A tyrosine on a strand of the target, a MarR family transcriptional regulator from Halobacteria, lay among side chains from both CDR1 and CDR3 of the starting nanobody. The binder's CDR2 met a second tyrosine and nearby acidic residues.

Target sequence: MRKSGKWMVLLDERILELFVESDEDYMSVSEIAEHPRIPYSSQYVGQRSRKLANHGLLYAVGNGMYTLTDEGEAYLKGEYNAAENGNAEVSTSEDAGETQDEA

Starting nanobody: EVQLQASGGGLVQPGGSLRLSCAASGITFIIELMSWYRQAPGKQREVVATINKNGRIYYQDSVEGRFTISRDMAKNTVYLQMNSLKPEDTAVYFCNAIVDGDGIQRYWGQGTQVTVSS

Here is the predicted structure of the unmutated complex.
């Protein structure tokens, strides 16, 4: 049984499932939003993808590209508790490739 | 302390080749992703190529078929073989590593200049 956090919405699970179901390790927001099972705008998919990355369930590669973390895969298997462990990690000490904490 | 040291840039003519290297030191966890980014003056930094711990690779469309990323796991070193270089490839190239130990950490190397000009 998956252990979702209060921050999560249904789209988050649909996004993560695509990475497990796909033979592609890397998908753009555009590719995710074009999938038949994702009936949401690319803008909203982008918002959720960034949220998933901030909570450690995706890695943000850049250029709107993402890939699944081990934690994201474990979440889908019910082996990771996003309610307790999924709060944002401060993961970058010097970050030139992200817009969030860019110095 | 984790450090990434990038090298191999230079000046080449269009159609030429360069090979970039980036060695990571101070790593105590497995590197999940190693990437090359580039930034031309006045432009945003963009990912060029990425290789994950399982050897799976992403290329930006503009370089696919011309650039090859590879990794030496024992040396924690990533390479970018750049063939058929074009003036639009001119940029500072940066390597990046993502380590997922006690949280997700991202590390940047200093840039190496690649200039493609006749």
């Amino acid at each position: 049984m998956r252990k979702s956090g209060k921050w999560m919405v249904l789209l988050d699970e649909r996004i993560l499932e695509l990475f497990v179901e796909s033979d592609e390790d890397y998908m753009s927001v555009s590719e995710i939003a074009e999938h038949p099972r994702i009936p949401y705008s690319s803008q909203y998919v982008g918002q959720r993808s960034r949220k998933l990355a901030n909570h450690g369930l995706l890695y943000a590669v850049g250029n709107g590209m993402y890939t699944l973390t081990d934690e994201g895969e474990a979440y889908l298997k019910g082996e990771y508790n996003a309610a307790e462990n999924g709060n944002a990690e401060v993961s970058t000490s010097e970050d030139a490739g992200e817009t969030q904490d860019e110095a | 302390e984790v450090q990434l040291q990038a090298s191999g840039g230079g000046l080449v003519q269009p159609g030429g080749s360069l090979r970039l290297s980036c060695a990571a030191s101070g790593i105590t966890f497995i590197i999940e992703l190693m990437s090359w980014y580039r930034q031309a003056p006045g432009k945003q930094r963009e990912v060029v190529a990425t290789i994950n711990k399982n050897g799976r690779i992403y290329y930006q469309d503009s370089v696919e078929g011309r650039f090859t990323i590879s990794r030496d796991m024992a040396k924690n070193t990533v390479y970018l073989q750049m063939n058929s270089l074009k003036p639009e490839d001119t940029a500072v190239y940066f390597c990046n590593a993502i380590v997922d130990g006690d949280g997700i950490q991202r590390y940047w190397g200093q840039g190496t200049q690649v200039t493609v000009s006749s």

Positions were numbered sequentially along each chain, not by an antibody scheme. All structures and binding outcomes here were computed, and none was measured. Each round altered the parent, meaning the best design up to that point.

## Round 1: D100->E

D100->E, placed in the parent's CDR3, shifted predicted binding unfavorably. D100 had hydrogen-bonded to target Y59 and rested against it, close to the like charge of target E71. Glutamate kept the hydrogen bond and the charge conflict but lost the packing, which may explain the decline. The parent was retained.

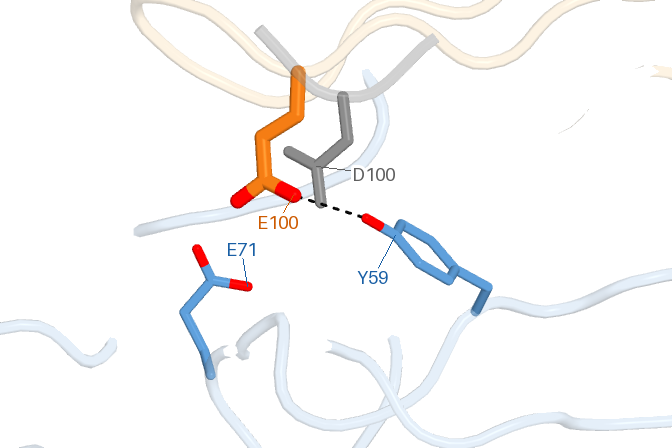
D100->E beside target Y59 and E71, with the old side chain gray, the new one orange and target residues blue. Dashes in these pictures mark polar contacts in a single prediction; the text follows the consensus of the predictions, so the two can differ.

## Round 2: L33->W, T50->V, N52->V

All told, the variant with L33->W, T50->V and N52->V was predicted to bind far more weakly, and was dropped. In the parent, CDR1's L33 lay against target Y59 and T67, while in CDR2, T50 met target Y26 and V61 and N52 grazed Y26. The variant had no reliable pose. Tryptophan may have crowded the interface, but no single replacement could be blamed.

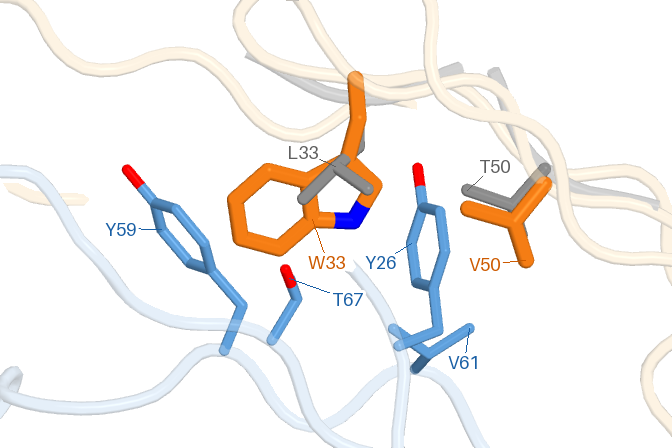
L33->W and T50->V laid onto the parent's pose, with target Y26, Y59, V61 and T67.

## Round 3: R56->Y

Once R56->Y was in CDR2, expected affinity was much lower, so the parent stayed. R56 had lain along target D25, formed a salt bridge with it and made a backbone hydrogen bond to target Y26. The variant could not be placed with confidence. Tyrosine cannot supply the positive charge, a plausible reason for the loss.

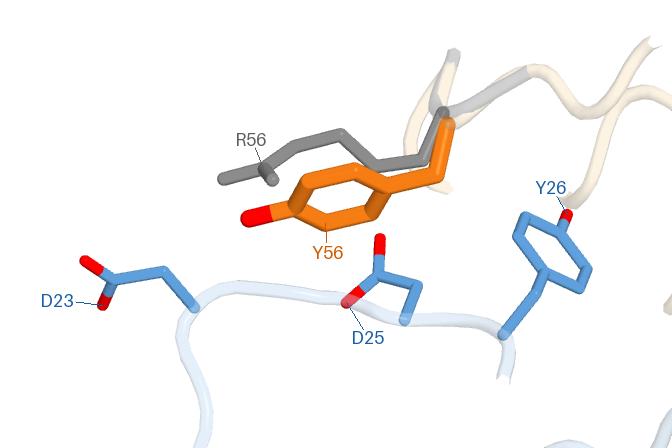
R56->Y laid onto the parent's pose, near target D23, D25 and Y26.

## Round 4: R56->I, I57->F, D100->E

The mutant combining R56->I, I57->F and D100->E had greatly diminished predicted binding and was set aside. No dependable pose emerged. Isoleucine removed the charge that paired with target D25, and E100 had already been unfavorable alone. CDR2's I57 had only brushed target Y26, and the effect of phenylalanine there was unresolved.

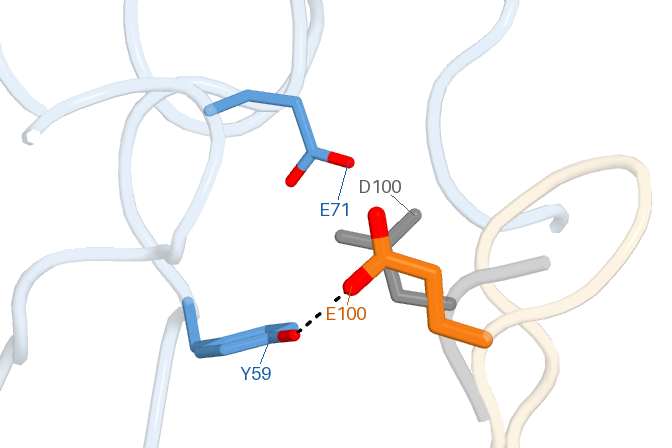
D100->E with target Y59 and E71.

## Round 5: N52->Y, K53->Q, I104->G

With N52->Y, K53->Q and I104->G, modelled binding weakened sharply, and the parent stood. CDR2's K53 had formed a salt bridge with target D70. CDR3's I104 had sat against target G56 and Y59, with a backbone hydrogen bond to S91. Losing a charge and a hydrophobic side chain while enlarging position 52 offered several possible causes, and without a credible pose they could not be told apart.

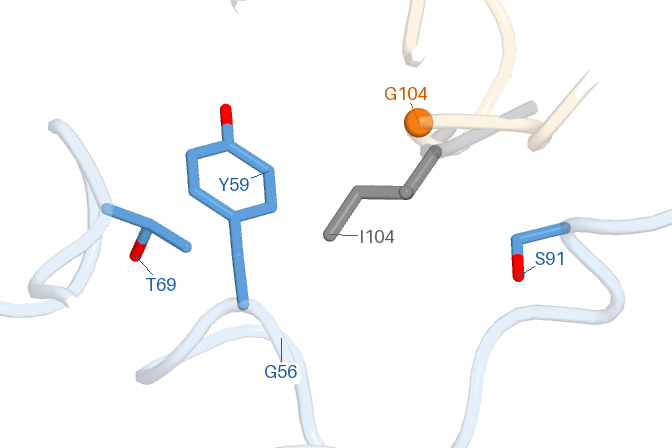
I104->G laid onto the parent's pose, with target G56, Y59, T69 and S91.

## Round 6: R106->K

R106->K, introduced into CDR3, moved predicted binding strongly in the unfavorable direction and was not kept. R106 had hydrogen-bonded to the backbone of target A60 and leaned on T92. Lysine preserved the charge, yet the pose became uncertain. This suggested that arginine's reach and flat, hydrogen-bonding guanidinium group mattered beyond charge alone.

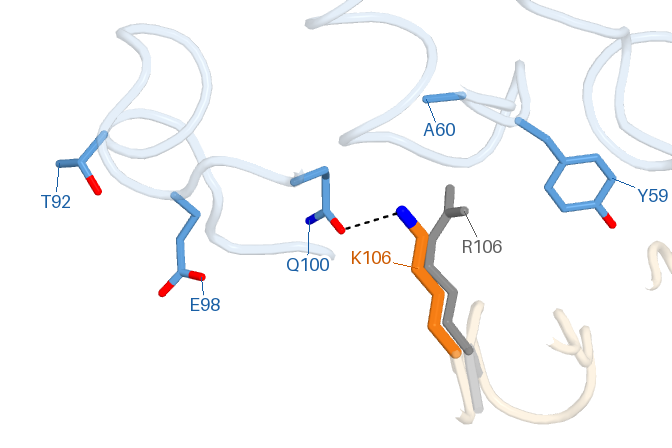
R106->K with target Y59, A60, T92, E98 and Q100.

## Round 7: Y58->L, D100->I, R106->V

Overall, the Y58->L, D100->I and R106->V variant was computed to bind much more weakly, leaving the parent in place. CDR2's Y58 had rested on target Y26 and M65. The aliphatic replacements removed that ring, along with the groups that hydrogen-bonded to target Y59 and A60. No trustworthy pose resulted. Given round 6, losing R106 might have been enough.

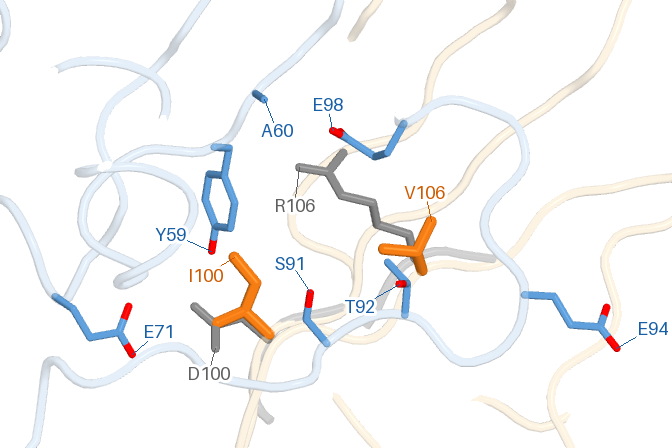
R106->V and D100->I laid onto the parent's pose, with target Y59, A60, E71, S91, T92, E94 and E98.

## Round 8: E32->Q

Once E32->Q was in CDR1, predicted affinity was essentially unchanged. Both side chains lay against target Y59, and the neutral amide removed a like-charge pairing with target D70. That repulsion apparently cost little in this parent, which was retained.

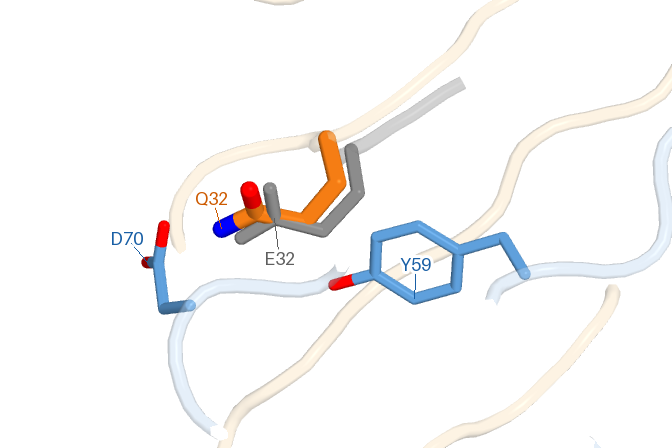
E32->Q beside target Y59 and D70.

## Round 9: L33->I

The L33->I mutant showed enhanced predicted binding and became the parent. Isoleucine kept leucine's contact with target Y59 but gave up T67. Elsewhere, framework Y37 settled against target G62, and binder T50 lost its packing with target V61. The beta-branched side chain may have seated the binder better on the strand, though these trades did not clearly explain the gain.

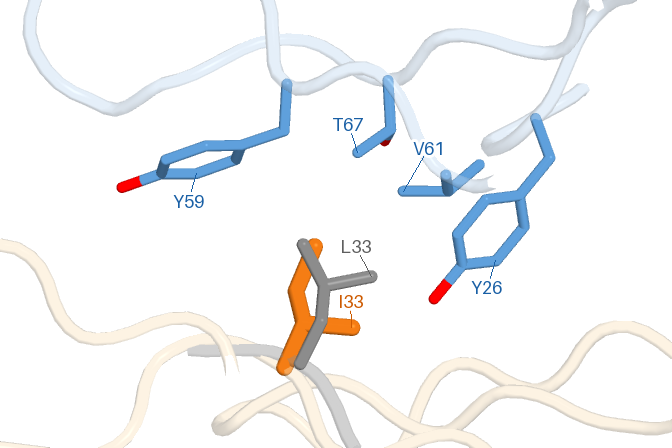
L33->I among target Y26, Y59, V61 and T67.

## Round 10: I98->V

With I98->V in CDR3, predicted binding weakened greatly, and the I33 parent was kept. Valine still touched target Y59, as isoleucine had. However, binder Y37, D100 and R106 lost their packing against target G62, Y59 and A60, respectively. Although valine is only one carbon smaller, that bulk seemed to support the fit of neighboring residues.

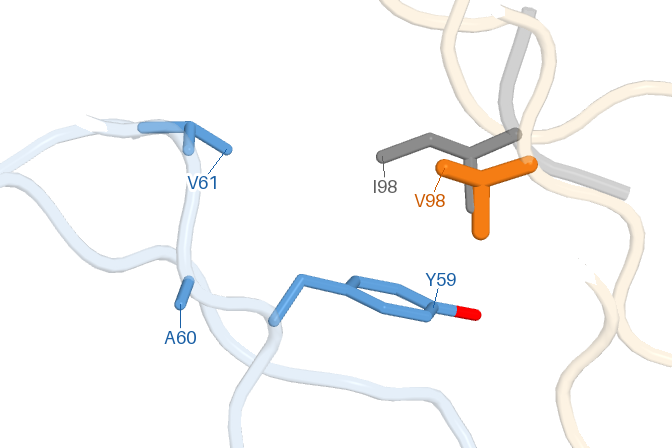
I98->V with target Y59, A60 and V61.

## Round 11: E32->Q, D100->R, G103->Y

E32->Q, D100->R and G103->Y, placed together in the parent, shifted predicted binding favorably, and all were carried forward. Where D100 had faced target E71 with a like charge, R100 formed a salt bridge. It also traded the Y59 contacts for packing against target G56 and E71 and a hydrogen bond to the G56 backbone. Q32 stayed on target Y59, CDR3's Y103 only skimmed target N87 and A88, and R106 lost its packing on target A60.

Charge reversal was the most plausible contributor, since Q32 alone had made no difference earlier, but R100 was never tested separately.

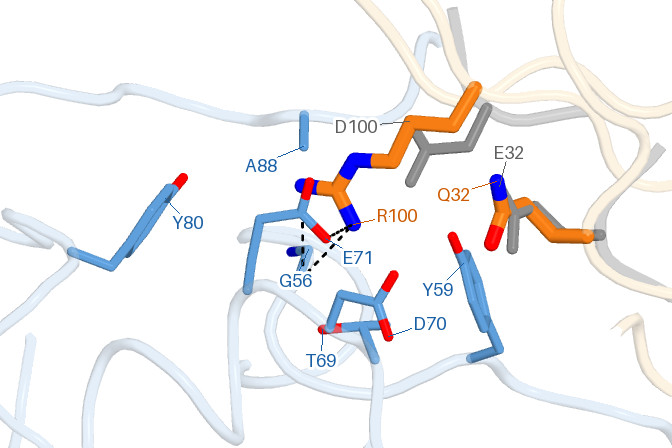
D100->R and E32->Q with target G56, Y59, T69, D70, E71, Y80 and A88.

## Round 12: I57->L, I98->Y, Y103->F

Taken together, I57->L, I98->Y and Y103->F gave a variant predicted to bind far more weakly, and it was discarded. Y98 reached target T69 as well as Y59, while L57 and F103 made only glancing contact. The pose shifted: binder Q32 left target Y59 for D70 and E71, and framework V47 lost its packing and backbone hydrogen bond with target N63. The larger ring at 98 may have displaced the binder, although it was not isolated.

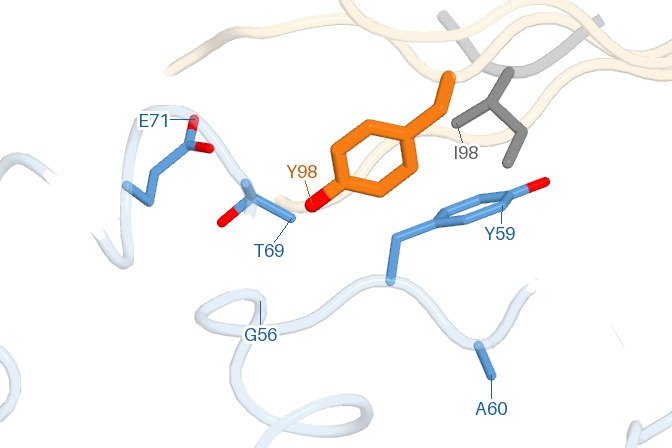
I98->Y with target G56, Y59, A60, T69 and E71.

## Round 13: Y58->W

Once Y58->W was in CDR2, expected affinity was higher, and this variant became the parent. Tryptophan lay against target Y26 and M65, just as tyrosine had, and binder R100 gained packing against target Y59. The broader indole probably covered the aromatic and methionine surface more fully.

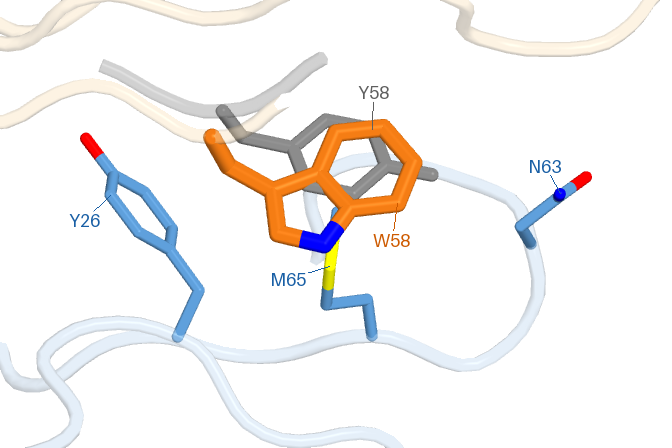
Y58->W near target Y26, N63 and M65.

## Round 14: R56->Y, R100->H, G101->S

In the mutant carrying R56->Y, R100->H and G101->S, predicted binding was much diminished, so the parent remained. Y56 kept the packing on target D25 and the backbone hydrogen bond to Y26, but not the salt bridge. H100 packed against and hydrogen-bonded to target Y59, yet lost G56 and E71. CDR3 position 101 made no lasting contact either way. The missing charge pairs were the likely cause, consistent with round 3.

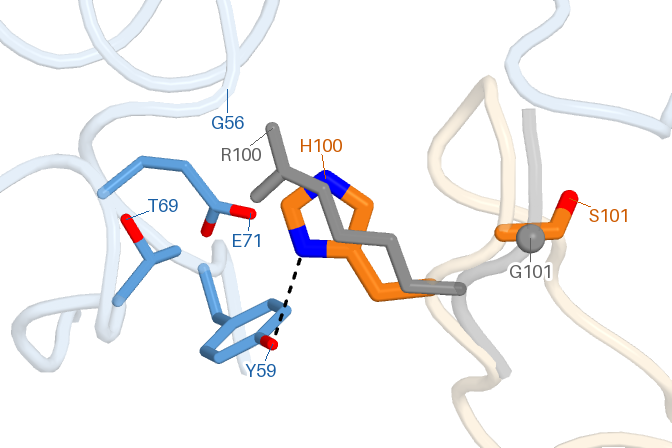
R100->H and G101->S with target G56, Y59, T69 and E71, the parent laid onto the new pose.

## Round 15: I51->N, I98->W, R100->Y

With I51->N, I98->W and R100->Y, computed binding fell steeply, and none was kept. The variant had no well-defined pose. Tyrosine could not replace the salt bridge to target E71, and tryptophan added considerable bulk where I98 had met target Y59. CDR2's I51 had scarcely reached target Y26, so any effect of asparagine may have come through the nanobody's own fold.

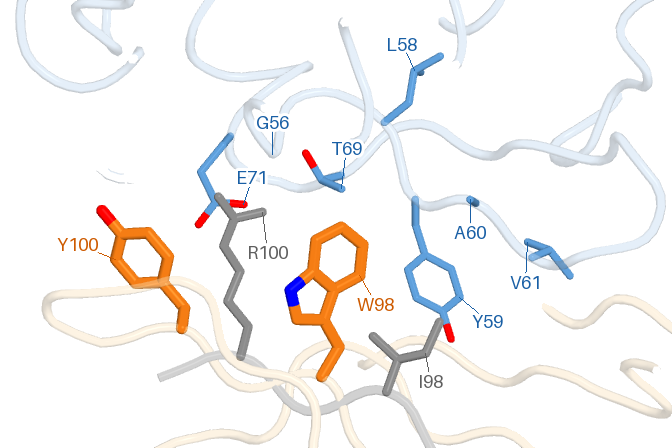
R100->Y and I98->W with target G56, L58, Y59, A60, V61, T69 and E71.

## Round 16: I57->V, G101->Q, I104->S

I57->V, G101->Q and I104->S, added to the parent, shifted predicted binding very unfavorably and were dropped. Position 57 still only grazed target Y26, and 101 still had no steady partner. I104 had lain against target Y59 and A88, whereas serine merely brushed A53. Binder T50 regained target V61, but R100 lost its packing on target G56, Y59 and E71. The smaller, polar residue at 104 plausibly loosened CDR3, though removing glycine at 101 could also have contributed.

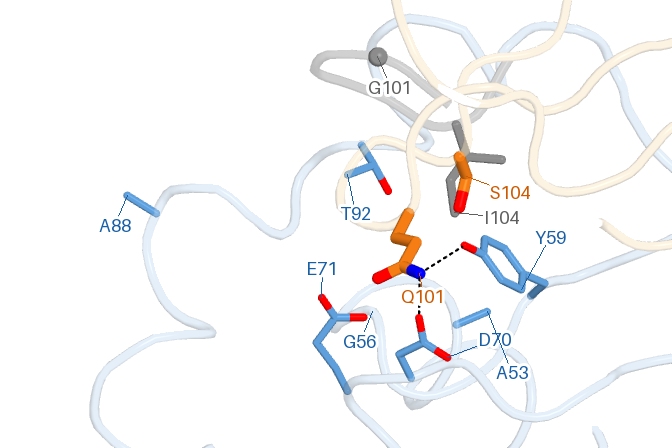
I104->S and G101->Q with target A53, G56, Y59, D70, E71, A88 and T92.

## Round 17: T50->S

All told, the T50->S variant was predicted to bind more weakly and was not adopted. Threonine had packed against target Y26, whereas serine made only faint contact with Y26 and V61. The pose moved, and binder R100 lost its packing on target Y59. New contacts from binder V47, I104 and R106 to target V61, V90 and E89, respectively, evidently did not compensate. Threonine's methyl group probably helped hold the binder in position.

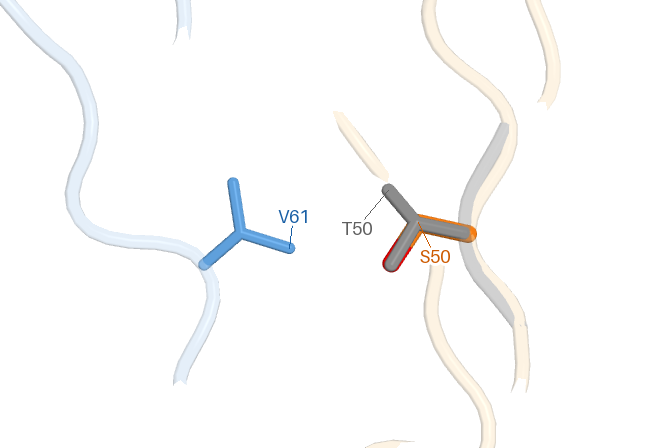
T50->S beside target V61, with the parent laid onto the new pose.

## What the target wanted from a binder

The best design came from round 13 and carried E32->Q, L33->I, Y58->W, D100->R and G103->Y. It was predicted to bind far better than the starting nanobody, with a confidently modelled interface.

Final nanobody: EVQLQASGGGLVQPGGSLRLSCAASGITFIIQIMSWYRQAPGKQREVVATINKNGRIWYQDSVEGRFTISRDMAKNTVYLQMNSLKPEDTAVYFCNAIVRGDYIQRYWGQGTQVTVSS

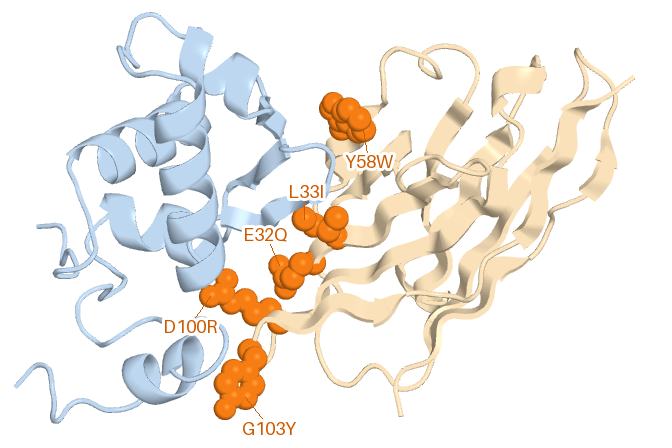
The final complex, with the target pale blue, the binder pale orange and side chains that differ from the start as orange spheres.

The predictions favored a close, largely aliphatic fit around target Y59, supplied by binder I33, I98 and I104, with Q32 and R100 alongside. Shape mattered: isoleucine outperformed leucine at 33 and valine at 98. Around target Y26 and M65, they favored a broad aromatic at binder position 58 and threonine over serine at 50. Framework V47 extended the interface to target G62 and N63.

They also favored positive charges facing the target's acids, with binder R56 at D25, K53 at D70 and R100 at E71, although only R56 was replaced on its own. At binder position 106, which hydrogen-bonded to the backbone of target A60, arginine was preferred to lysine.

The changes to avoid, on these predictions, were removing those basic residues, trimming positions 50 or 98, and lengthening the acid at 100. Large aromatics at 33 or 98 and small residues at 104 also accompanied steep predicted losses, but only in combination with other replacements.